Q: The target is a bacterial SnoaL-like domain-containing protein: MMNETISTSTSTSTSTSTSTSTTSNAAADADVCRLMDAWVEAVRAKDVEASVSHYTSDAVIFGLAPPLSIRGQDREGAEGWYATFEGPITYEVRDLSITSSEDVAFCHGLVRIAGARTSGEATDIWVRTTMGMRKVDGAWRITHEHQSTPFYMDGSERAAVDLKP

The starting design is a 68-residue minibinder: SLMELAKRLLRLAAERGLDPEEYFELAEELFEEYARERGYSDEEFDELAERFGKITSNAAMYFPGVQR

Predicted complex (target, then binder):
Amino acid sequence: MMNETISTSTSTSTSTSTSTSTTSNAAADADVCRLMDAWVEAVRAKDVEASVSHYTSDAVIFGLAPPLSIRGQDREGAEGWYATFEGPITYEVRDLSITSSEDVAFCHGLVRIAGARTSGEATDIWVRTTMGMRKVDGAWRITHEHQSTPFYMDGSERAAVDLKP
Amino acid sequence: SLMELAKRLLRLAAERGLDPEEYFELAEELFEEYARERGYSDEEFDELAERFGKITSNAAMYFPGVQR
């Protein structure tokens, strides 16, 4: 199942922030930023191969939609999700924080996913995103992706897709 | 491409107000037409049909009224 999470700062977004921890490795932080930027551009363009190429074959993805988890490079999930958007996907990242060592990193932030849907309605939601990366054979790859919204704990169990930063 | 075929399916499903059975039935019809025009071998047909089924099942989760 395709799960679309991303971070970036872009020239088309009015809200851009990225921070790194003082416990981070500066070279790794830069590489992870480049990975995230490339991944976001692939998602915005709905480029299936480019977007899935960043994942390891054993990556674990906890997406917004069923099922509870997916593994690896889910091309058909990406194709299905991208097909539901009429045009390019708005994918905006805020408050990106990267923590890294020489060969392991994680990041988190808030992501806006927006666009006209092929079904005729529009989506414009903010979700929480956490990603894990490892340096594998000299290249940084995504090994974990987690996206979520809160849900209302008042008994309704409604997903809180109305929240904004 | 299979993504463009899926977009065509989604537009038609929305225009016609298809229920889940009609959606997946149309998906099969569109794929058969698509494959016929391209002359795939039996092996290619089976492989691409399986891929298209996964694509349309994933897309259905985001389409009102088809998720069930």
């Amino acid at each position: 199942m395709m799960n679309e999470t991303i971070s970036t700062s872009t020239s088309t977004s009015t809200s851009t922030s990225t921070s790194t921890s003082t416990t981070s490795n500066a070279a790794a932080d830069a590489d992870v930023c480049r990975l995230m930027d490339a991944w976001v551009e692939a998602v915005r363009a709905k480029d299936v191969e480019a977007s899935v190429s960043h994942y390891t074959s054993d990556a674990v993805i906890f997406g917004l939609a069923p099922p509870l988890s997916i593994r690896g490079q889910d091309r058909e999930g990406a194709e299905g999700w991208y097909a539901t958007f009429e045009g390019p996907i708005t994918y905006e990242v805020r408050d990106l924080s990267i923590t890294s060592s020489e060969d392991v990193a994680f990041c988190h932030g808030l992501v806006r996913i927006a666009g006209a849907r092929t079904s005729g309605e529009a989506t414009d939601i903010w979700v929480r995103t956490t990603m894990g990366m490892r340096k594998v054979d000299g290249a940084w790859r995504i090994t974990h992706e987690h996206q979520s919204t809160p849900f209302y704990m008042d008994g309704s169990e409604r997903a809180a897709v109305d929240l904004k930063p | 491409s299979l993504m463009e075929l899926a977009k065509r399916l989604l537009r038609l499903a929305a225009e016609r107000g298809l229920d889940p059975e009609e959606y997946f039935e149309l998906a099969e019809e569109l794929f058969e037409e698509y494959a016929r025009e391209r002359g795939y071998s039996d092996e290619e047909f089976d492989e691409l049909a399986e891929r298209f089924g996964k694509i349309t099942s994933n897309a259905a989760m985001y389409f009102p009224g088809v998720q069930r």

How does it sit?

A: All structures and outcomes here are computational estimates, not measurements. The binder's first and third helices lie against the target helix spanning Glu76 to Thr84. The first also reaches target Glu86, Thr118 and Ser119, and the third reaches target Ala65 and Pro66. Mutations are always in the binder, and the residues they touch are the target's. Each mutant is compared with the parent, the best design so far.

Q: Binder Leu10, in the first helix, touches Ala83, Thr84 and Thr118. In the third, Ile55 meets Glu76 and Glu79, and Tyr62 meets Ala65, Trp81 and Thr84. Is L10V/I55R/Y62L predicted to outperform the parent?

A: No, it underperforms badly, with no reliable placement on the target. Lost hydrophobic contact may contribute, but no single mutation can be blamed.

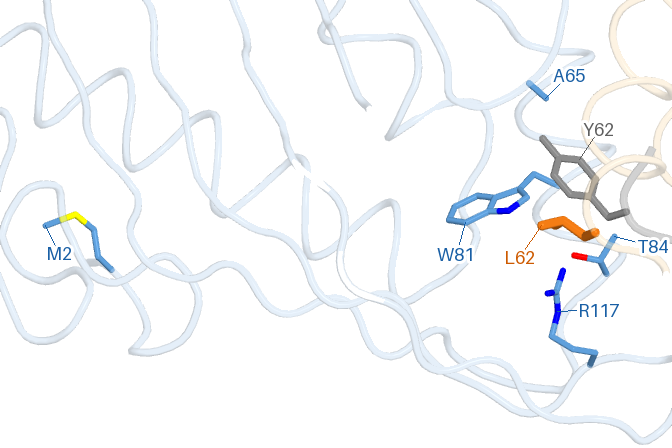
Y62L near target Ala65, Trp81 and Thr84, with the old side chain gray, the new orange and target residues blue. Throughout, dashed lines are the polar contacts of just the one model drawn; the text counts only contacts that most of the models share.

Q: Binder Asn58, in the third helix, rests on Gly77. What does N58S do to binding?

A: It enhances predicted binding and becomes the parent. Serine adds a hydrogen bond to Gly77's backbone, and binder Met3 gains contact with Glu79. Glycine leaves the target backbone exposed, so a small side chain probably lets the helices sit closer.

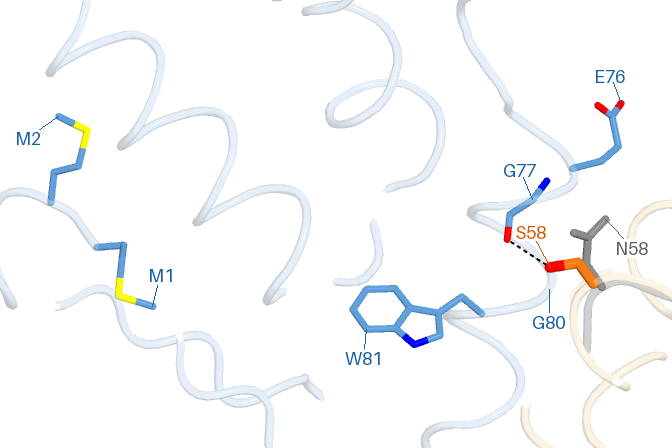
N58S near target Gly77 and Gly80.

Q: Binder Ala14, in the first helix, touches Ser119, Lys54 in the third touches Glu76, and the loop's Gln67 has no lasting contact. Does A14R/K54R/Q67E improve affinity?

A: No, predicted affinity drops. Arg14 extends to Gly120, Arg54 forms a salt bridge with Glu76, and Glu67 stays free. These contacts don't explain the loss.

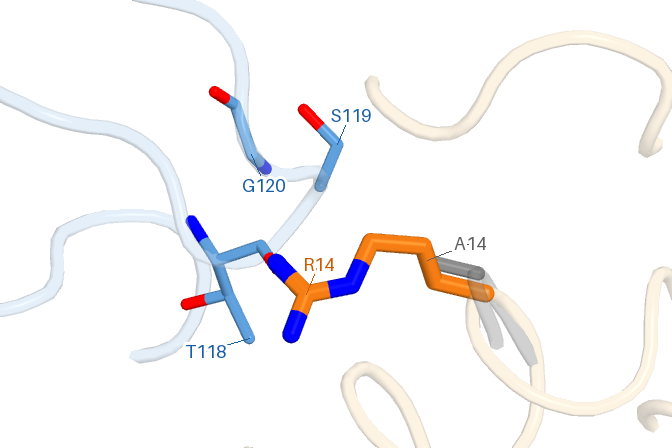
A14R near target Thr118, Ser119 and Gly120.

Q: Binder Leu9, in the first helix, makes no lasting contact, Ala14 touches Ser119, and Met61 in the third meets Ala65 and Pro66. Is L9A/A14R/M61K an improvement or a regression?

A: A predicted improvement, and the new parent. Arg14 and Lys61 hydrogen-bond to the backbones of Thr118 and Pro66 respectively, while Ala9 stays uninvolved. Long hydrogen-bond donors may suit these exposed loops, though the credit can't be divided.

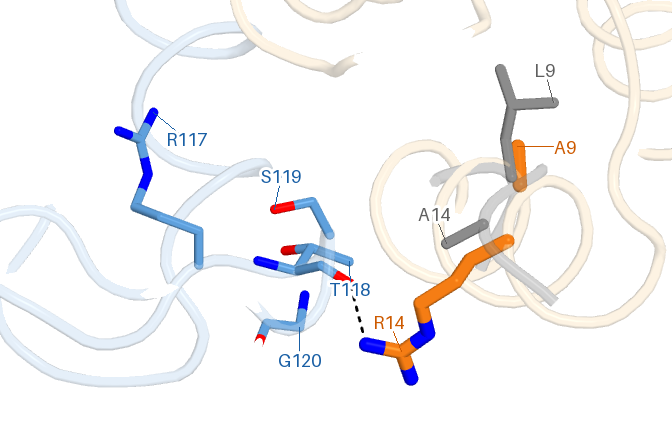
A14R and L9A, with target Arg117 to Gly120.

Q: Binder Lys7, in the first helix, touches Glu86 and bonds to its backbone, near the like-charged target Lys46. Is binding preserved in K7N?

A: Yes, predicted binding is essentially preserved, and the parent stays. Asparagine hydrogen-bonds to Thr118 and Ala83's backbone instead, apparently an even trade.

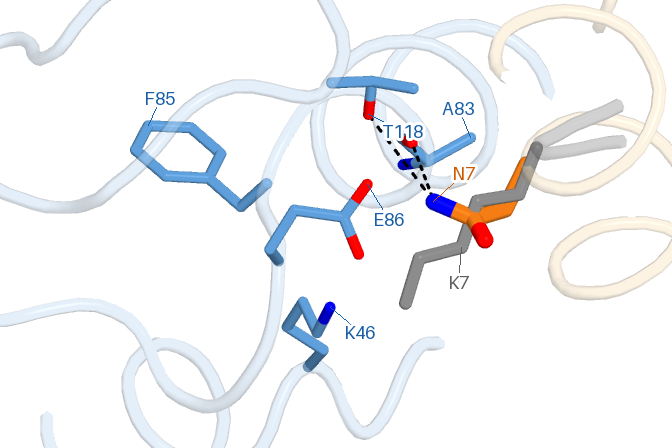
K7N near target Lys46, Ala83, Glu86 and Thr118.

Q: Binder Leu2, in the first helix, grazes Glu79, Lys7 holds Glu86, and Ile55 meets Glu76 and Glu79. If built, would L2V/K7Y/I55V beat the parent?

A: Probably not; it is predicted to fall far short. Tyr7 bonds to Glu86 and touches Ala83 and Thr118, while both valines keep the old partners. Valine's poor fit in helices could matter, but the contacts give no clear cause.

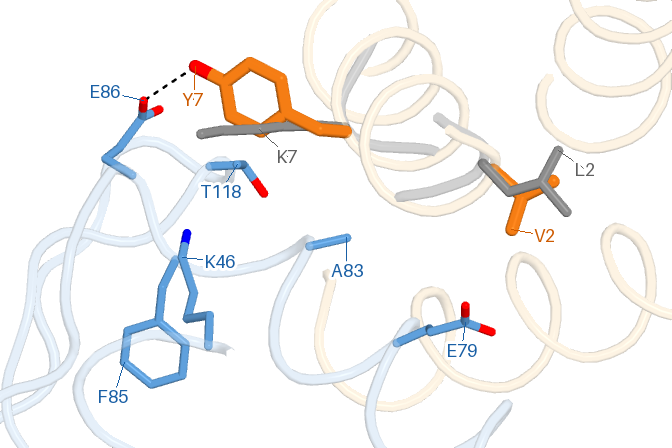
K7Y and L2V near target Glu79, Ala83 and Glu86.

Q: Binder Leu2 grazes Glu79, Arg14 holds Thr118 and Ser119, and Ser58 bonds to Gly77. Does L2F/R14L/S58Y outperform the parent?

A: No, it is predicted to do far worse, and no convincing complex emerges. Tyrosine may be too bulky opposite Gly77, though the other mutations could contribute.

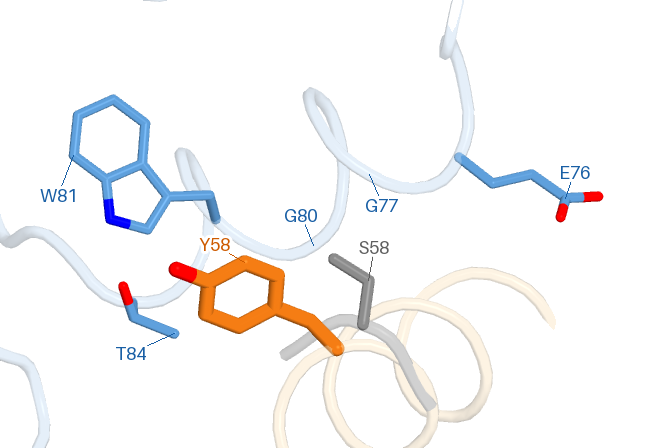
S58Y near target Gly77, Gly80 and Trp81.

Q: Binder Arg51, in the third helix, forms salt bridges with Glu76 and Glu79, the loop's Phe63 touches Thr118 and Ser119, and Leu2 grazes Glu79. What does L2V/R51Y/F63W do?

A: It severely impairs predicted binding. Val2 still grazes Glu79. Tyr51 hydrogen-bonds to Glu79 but cannot pair charges, and Trp63 loses hold of the target. Either loss could be costly.

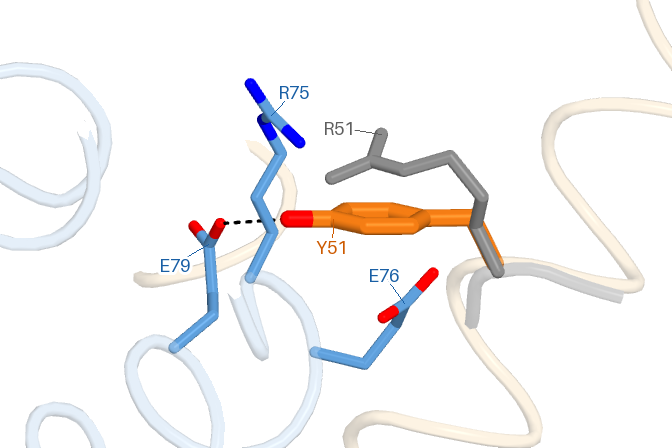
R51Y near target Arg75, Glu76 and Glu79.

Q: Binder Ala6, in the first helix, brushes Ala83, while Lys7 and Lys61 bond to the backbones of Glu86 and Pro66. Does A6M/K7R/K61Q improve affinity?

A: No, predicted affinity drops sharply. Both backbone bonds survive and Arg7 adds a salt bridge to Glu86. But Met6 presses on Ala83, and binder Leu10 and Ser58 lose contacts, suggesting the helices are displaced.

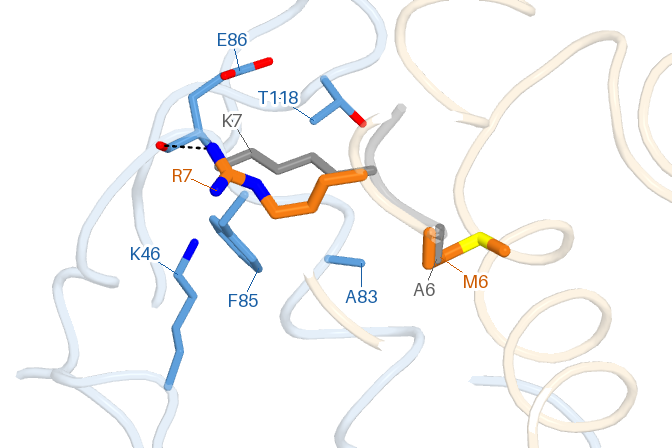
K7R and A6M near target Lys46, Ala83 and Glu86.

Q: Is A6I alone, replacing that light touch on Ala83, an improvement or a regression?

A: A large predicted regression. Isoleucine contacts Ala83, but binder Leu10 loses it, and Phe63 leaves Thr118 and Ser119. Extra bulk here probably wedges the surfaces apart.

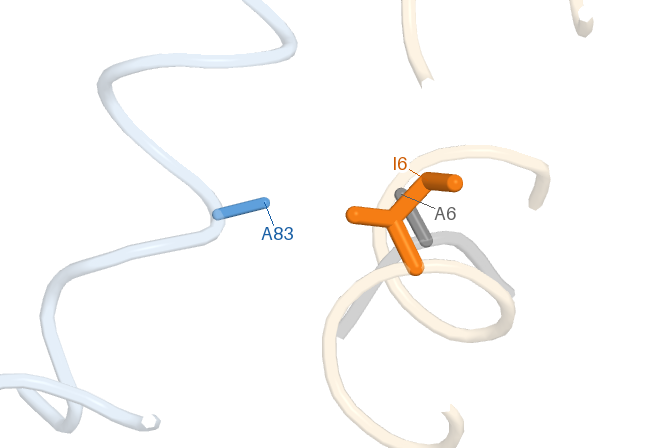
A6I beside target Ala83.

Q: Binder Phe63 lies against Thr118 and Ser119. Is binding preserved in F63M?

A: No, predicted binding is reduced. Methionine keeps neither contact, perhaps because its flexible chain doesn't settle against this loop.

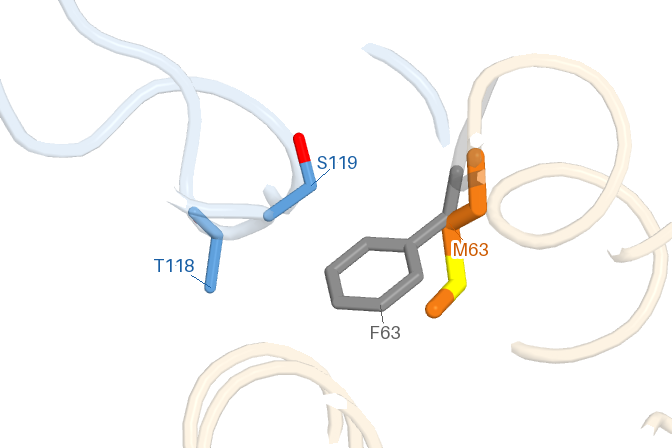
F63M near target Thr118 and Ser119.

Q: Binder Lys54 touches Glu76, Ser58 bonds to Gly77, and Phe63 meets Thr118 and Ser119. Would K54Y/S58N/F63Q beat the parent?

A: Probably not; the prediction is far worse. Tyr54 still touches Glu76, Asn58 loses the backbone bond, and Gln63 touches only Ser119. Undoing the earlier gain at 58 likely accounts for part of it.

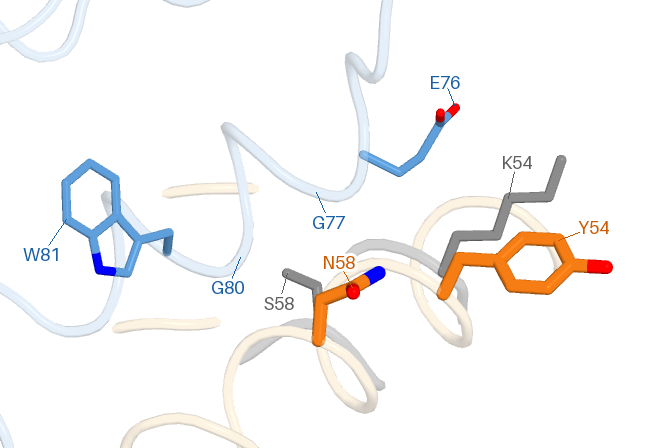
S58N and K54Y near target Glu76 and Gly77.

Q: Binder Leu10 spans Ala83, Thr84 and Thr118, while Arg14 and Phe63 both engage Thr118 and Ser119. Does L10Y/R14T/F63R outperform the parent?

A: No, it is predicted to underperform. Tyr10 trades Ala83 for Ser119, Thr14 lacks the backbone bond, and Arg63 disengages. These losses seem to outweigh a new salt bridge from binder Lys7 to Glu86.

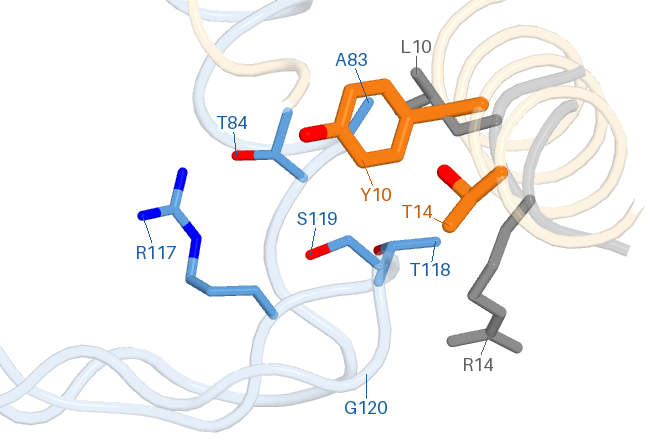
L10Y and R14T near target Ala83, Thr84, Thr118 and Ser119.

Q: In the binder's first helix, Met3 meets Glu79, Tyr82 and Ala83, Leu10 spans Ala83, Thr84 and Thr118, and Arg11 pairs with Glu86. What does M3L/L10N/R11D do?

A: It greatly impairs predicted binding. Leu3 keeps its neighbors. Asn10 bonds to Ala83's backbone but loses Thr84, and Asp11 puts negative charge beside Glu86. Repulsion and poorer hydrophobic contact are plausible causes.

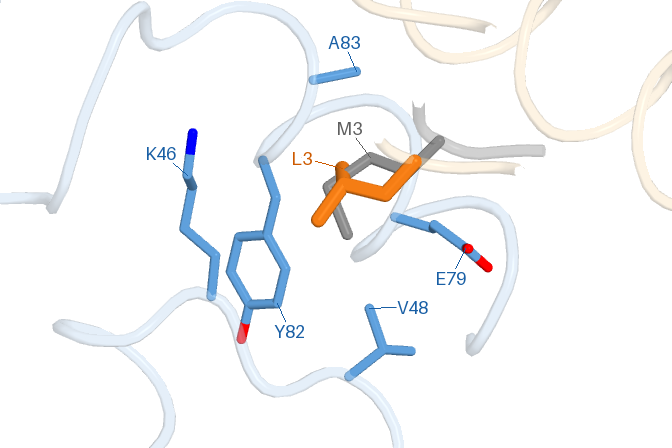
M3L near target Glu79, Tyr82 and Ala83.

Q: Binder Arg11 pairs with Glu86, Ser58 bonds to Gly77, and Phe63 touches Thr118 and Ser119. Does R11N/S58A/F63Q improve affinity?

A: Yes, predicted affinity improves, making this the parent. Asn11 hydrogen-bonds to Glu86 and touches Thr118, and Gln63 bonds to Thr118 and Ser119's backbone. Ala58 only skims the target helix, so smallness may matter more there than serine's bond. Gln63 lacked these bonds alongside Tyr54 and Asn58, so its fit seems to depend on context.

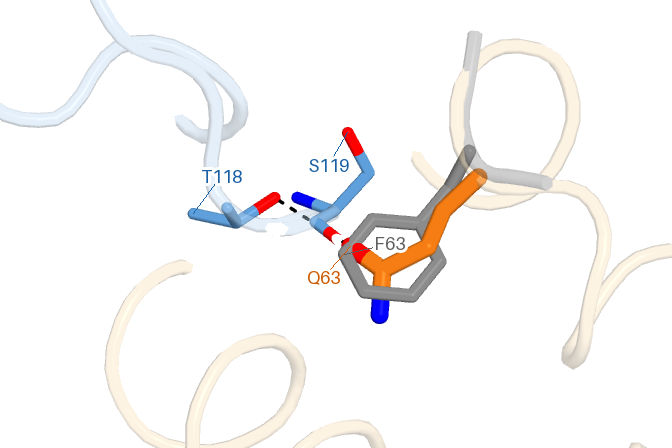
F63Q near target Thr118 and Ser119.

Q: Binder Leu10 still spans Ala83, Thr84 and Thr118. Is L10A an improvement or a regression?

A: A large predicted regression. Alanine retains only Thr118, and binder Met3 and Gln63 also lose contacts. Leucine probably fills a space that steadies the wider interface.

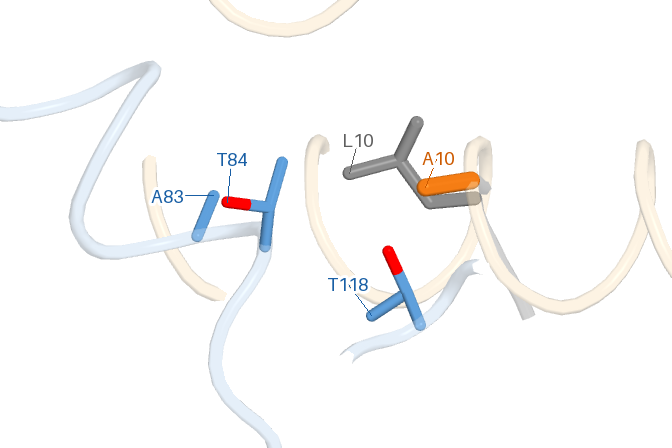
L10A near target Ala83, Thr84 and Thr118.

Q: Binder Leu2 grazes Glu79. In the third helix, Ala58 skims Glu76, Gly77 and Gly80, and Ala59 rests on Gly80. Is binding preserved in L2M/A58F/A59S?

A: No, predicted binding is greatly reduced, with no dependable binding position. As with tyrosine, a ring at 58 may not fit against the glycines, though neither was tested alone.

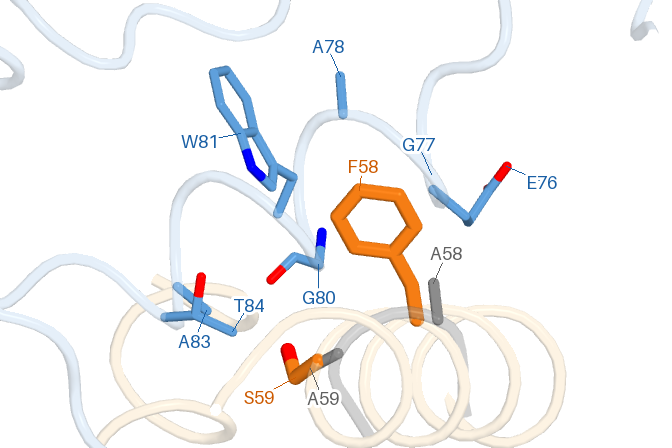
A58F and A59S, overlaid on the parent's pose, near target Gly77 and Gly80.

Q: Binder Leu2 grazes Glu79, Arg14 holds Thr118 and Ser119, and Tyr62 meets Ala65, Trp81 and Thr84. Would L2I/R14Y/Y62L beat the parent?

A: Probably not; it is predicted to fall far short. Ile2 loses contact, Tyr14 bonds to Ser119's backbone instead of Thr118's, and Leu62 keeps only Trp81. Leucine may cover too little of that patch, but it isn't isolated here.

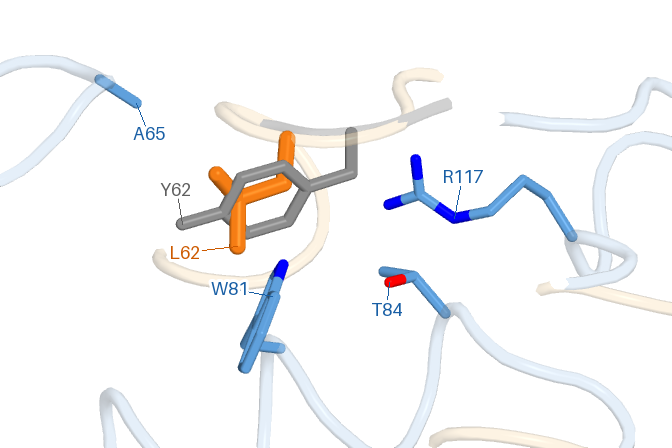
Y62L near target Ala65, Trp81 and Thr84.

Q: Which design is best overall?

A: The one carrying L9A/R11N/A14R/N58A/M61K/F63Q. It is predicted to bind far better than the start, with a confidently modelled interface.

Its sequence is: SLMELAKRALNLARERGLDPEEYFELAEELFEEYARERGYSDEEFDELAERFGKITSAAAKYQPGVQR

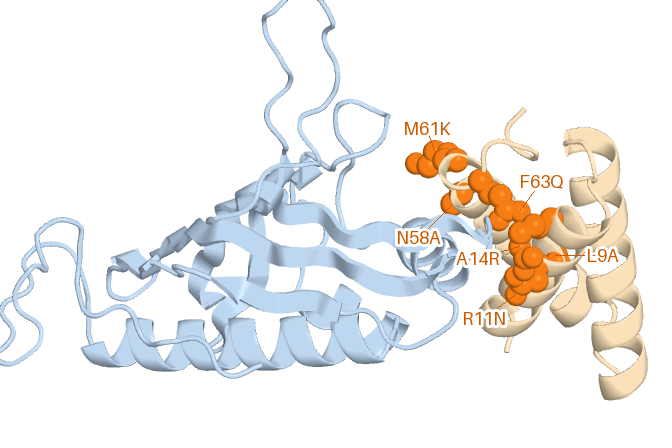
The final complex, with the target pale blue, the binder pale orange and side chains that differ from the start as orange spheres.

Q: What does this target want from a binder?

A: The predictions favor a close fit along its helix: leucine at binder position 10 over Ala83 and Thr84, alanine at 6, and alanine or serine at 58 facing Gly77. Binder Met3, Ile55, Ala59 and Tyr62 complete that surface, and Arg51 pairs with the target's glutamates, though these were changed only in combinations.

Toward the target's loops, the predictions favor hydrogen-bond donors, also introduced in groups: binder Asn11 for Glu86, Arg14 and Gln63 for Thr118 and Ser119, and Lys61 for Pro66. Position 7 accepts lysine or asparagine.

They argue against bulk at 6 or 58, shrinking Leu10, side chains at 63 that lose the loop and, more tentatively, negative charge near Glu86. An added salt bridge is no guarantee of better predicted binding.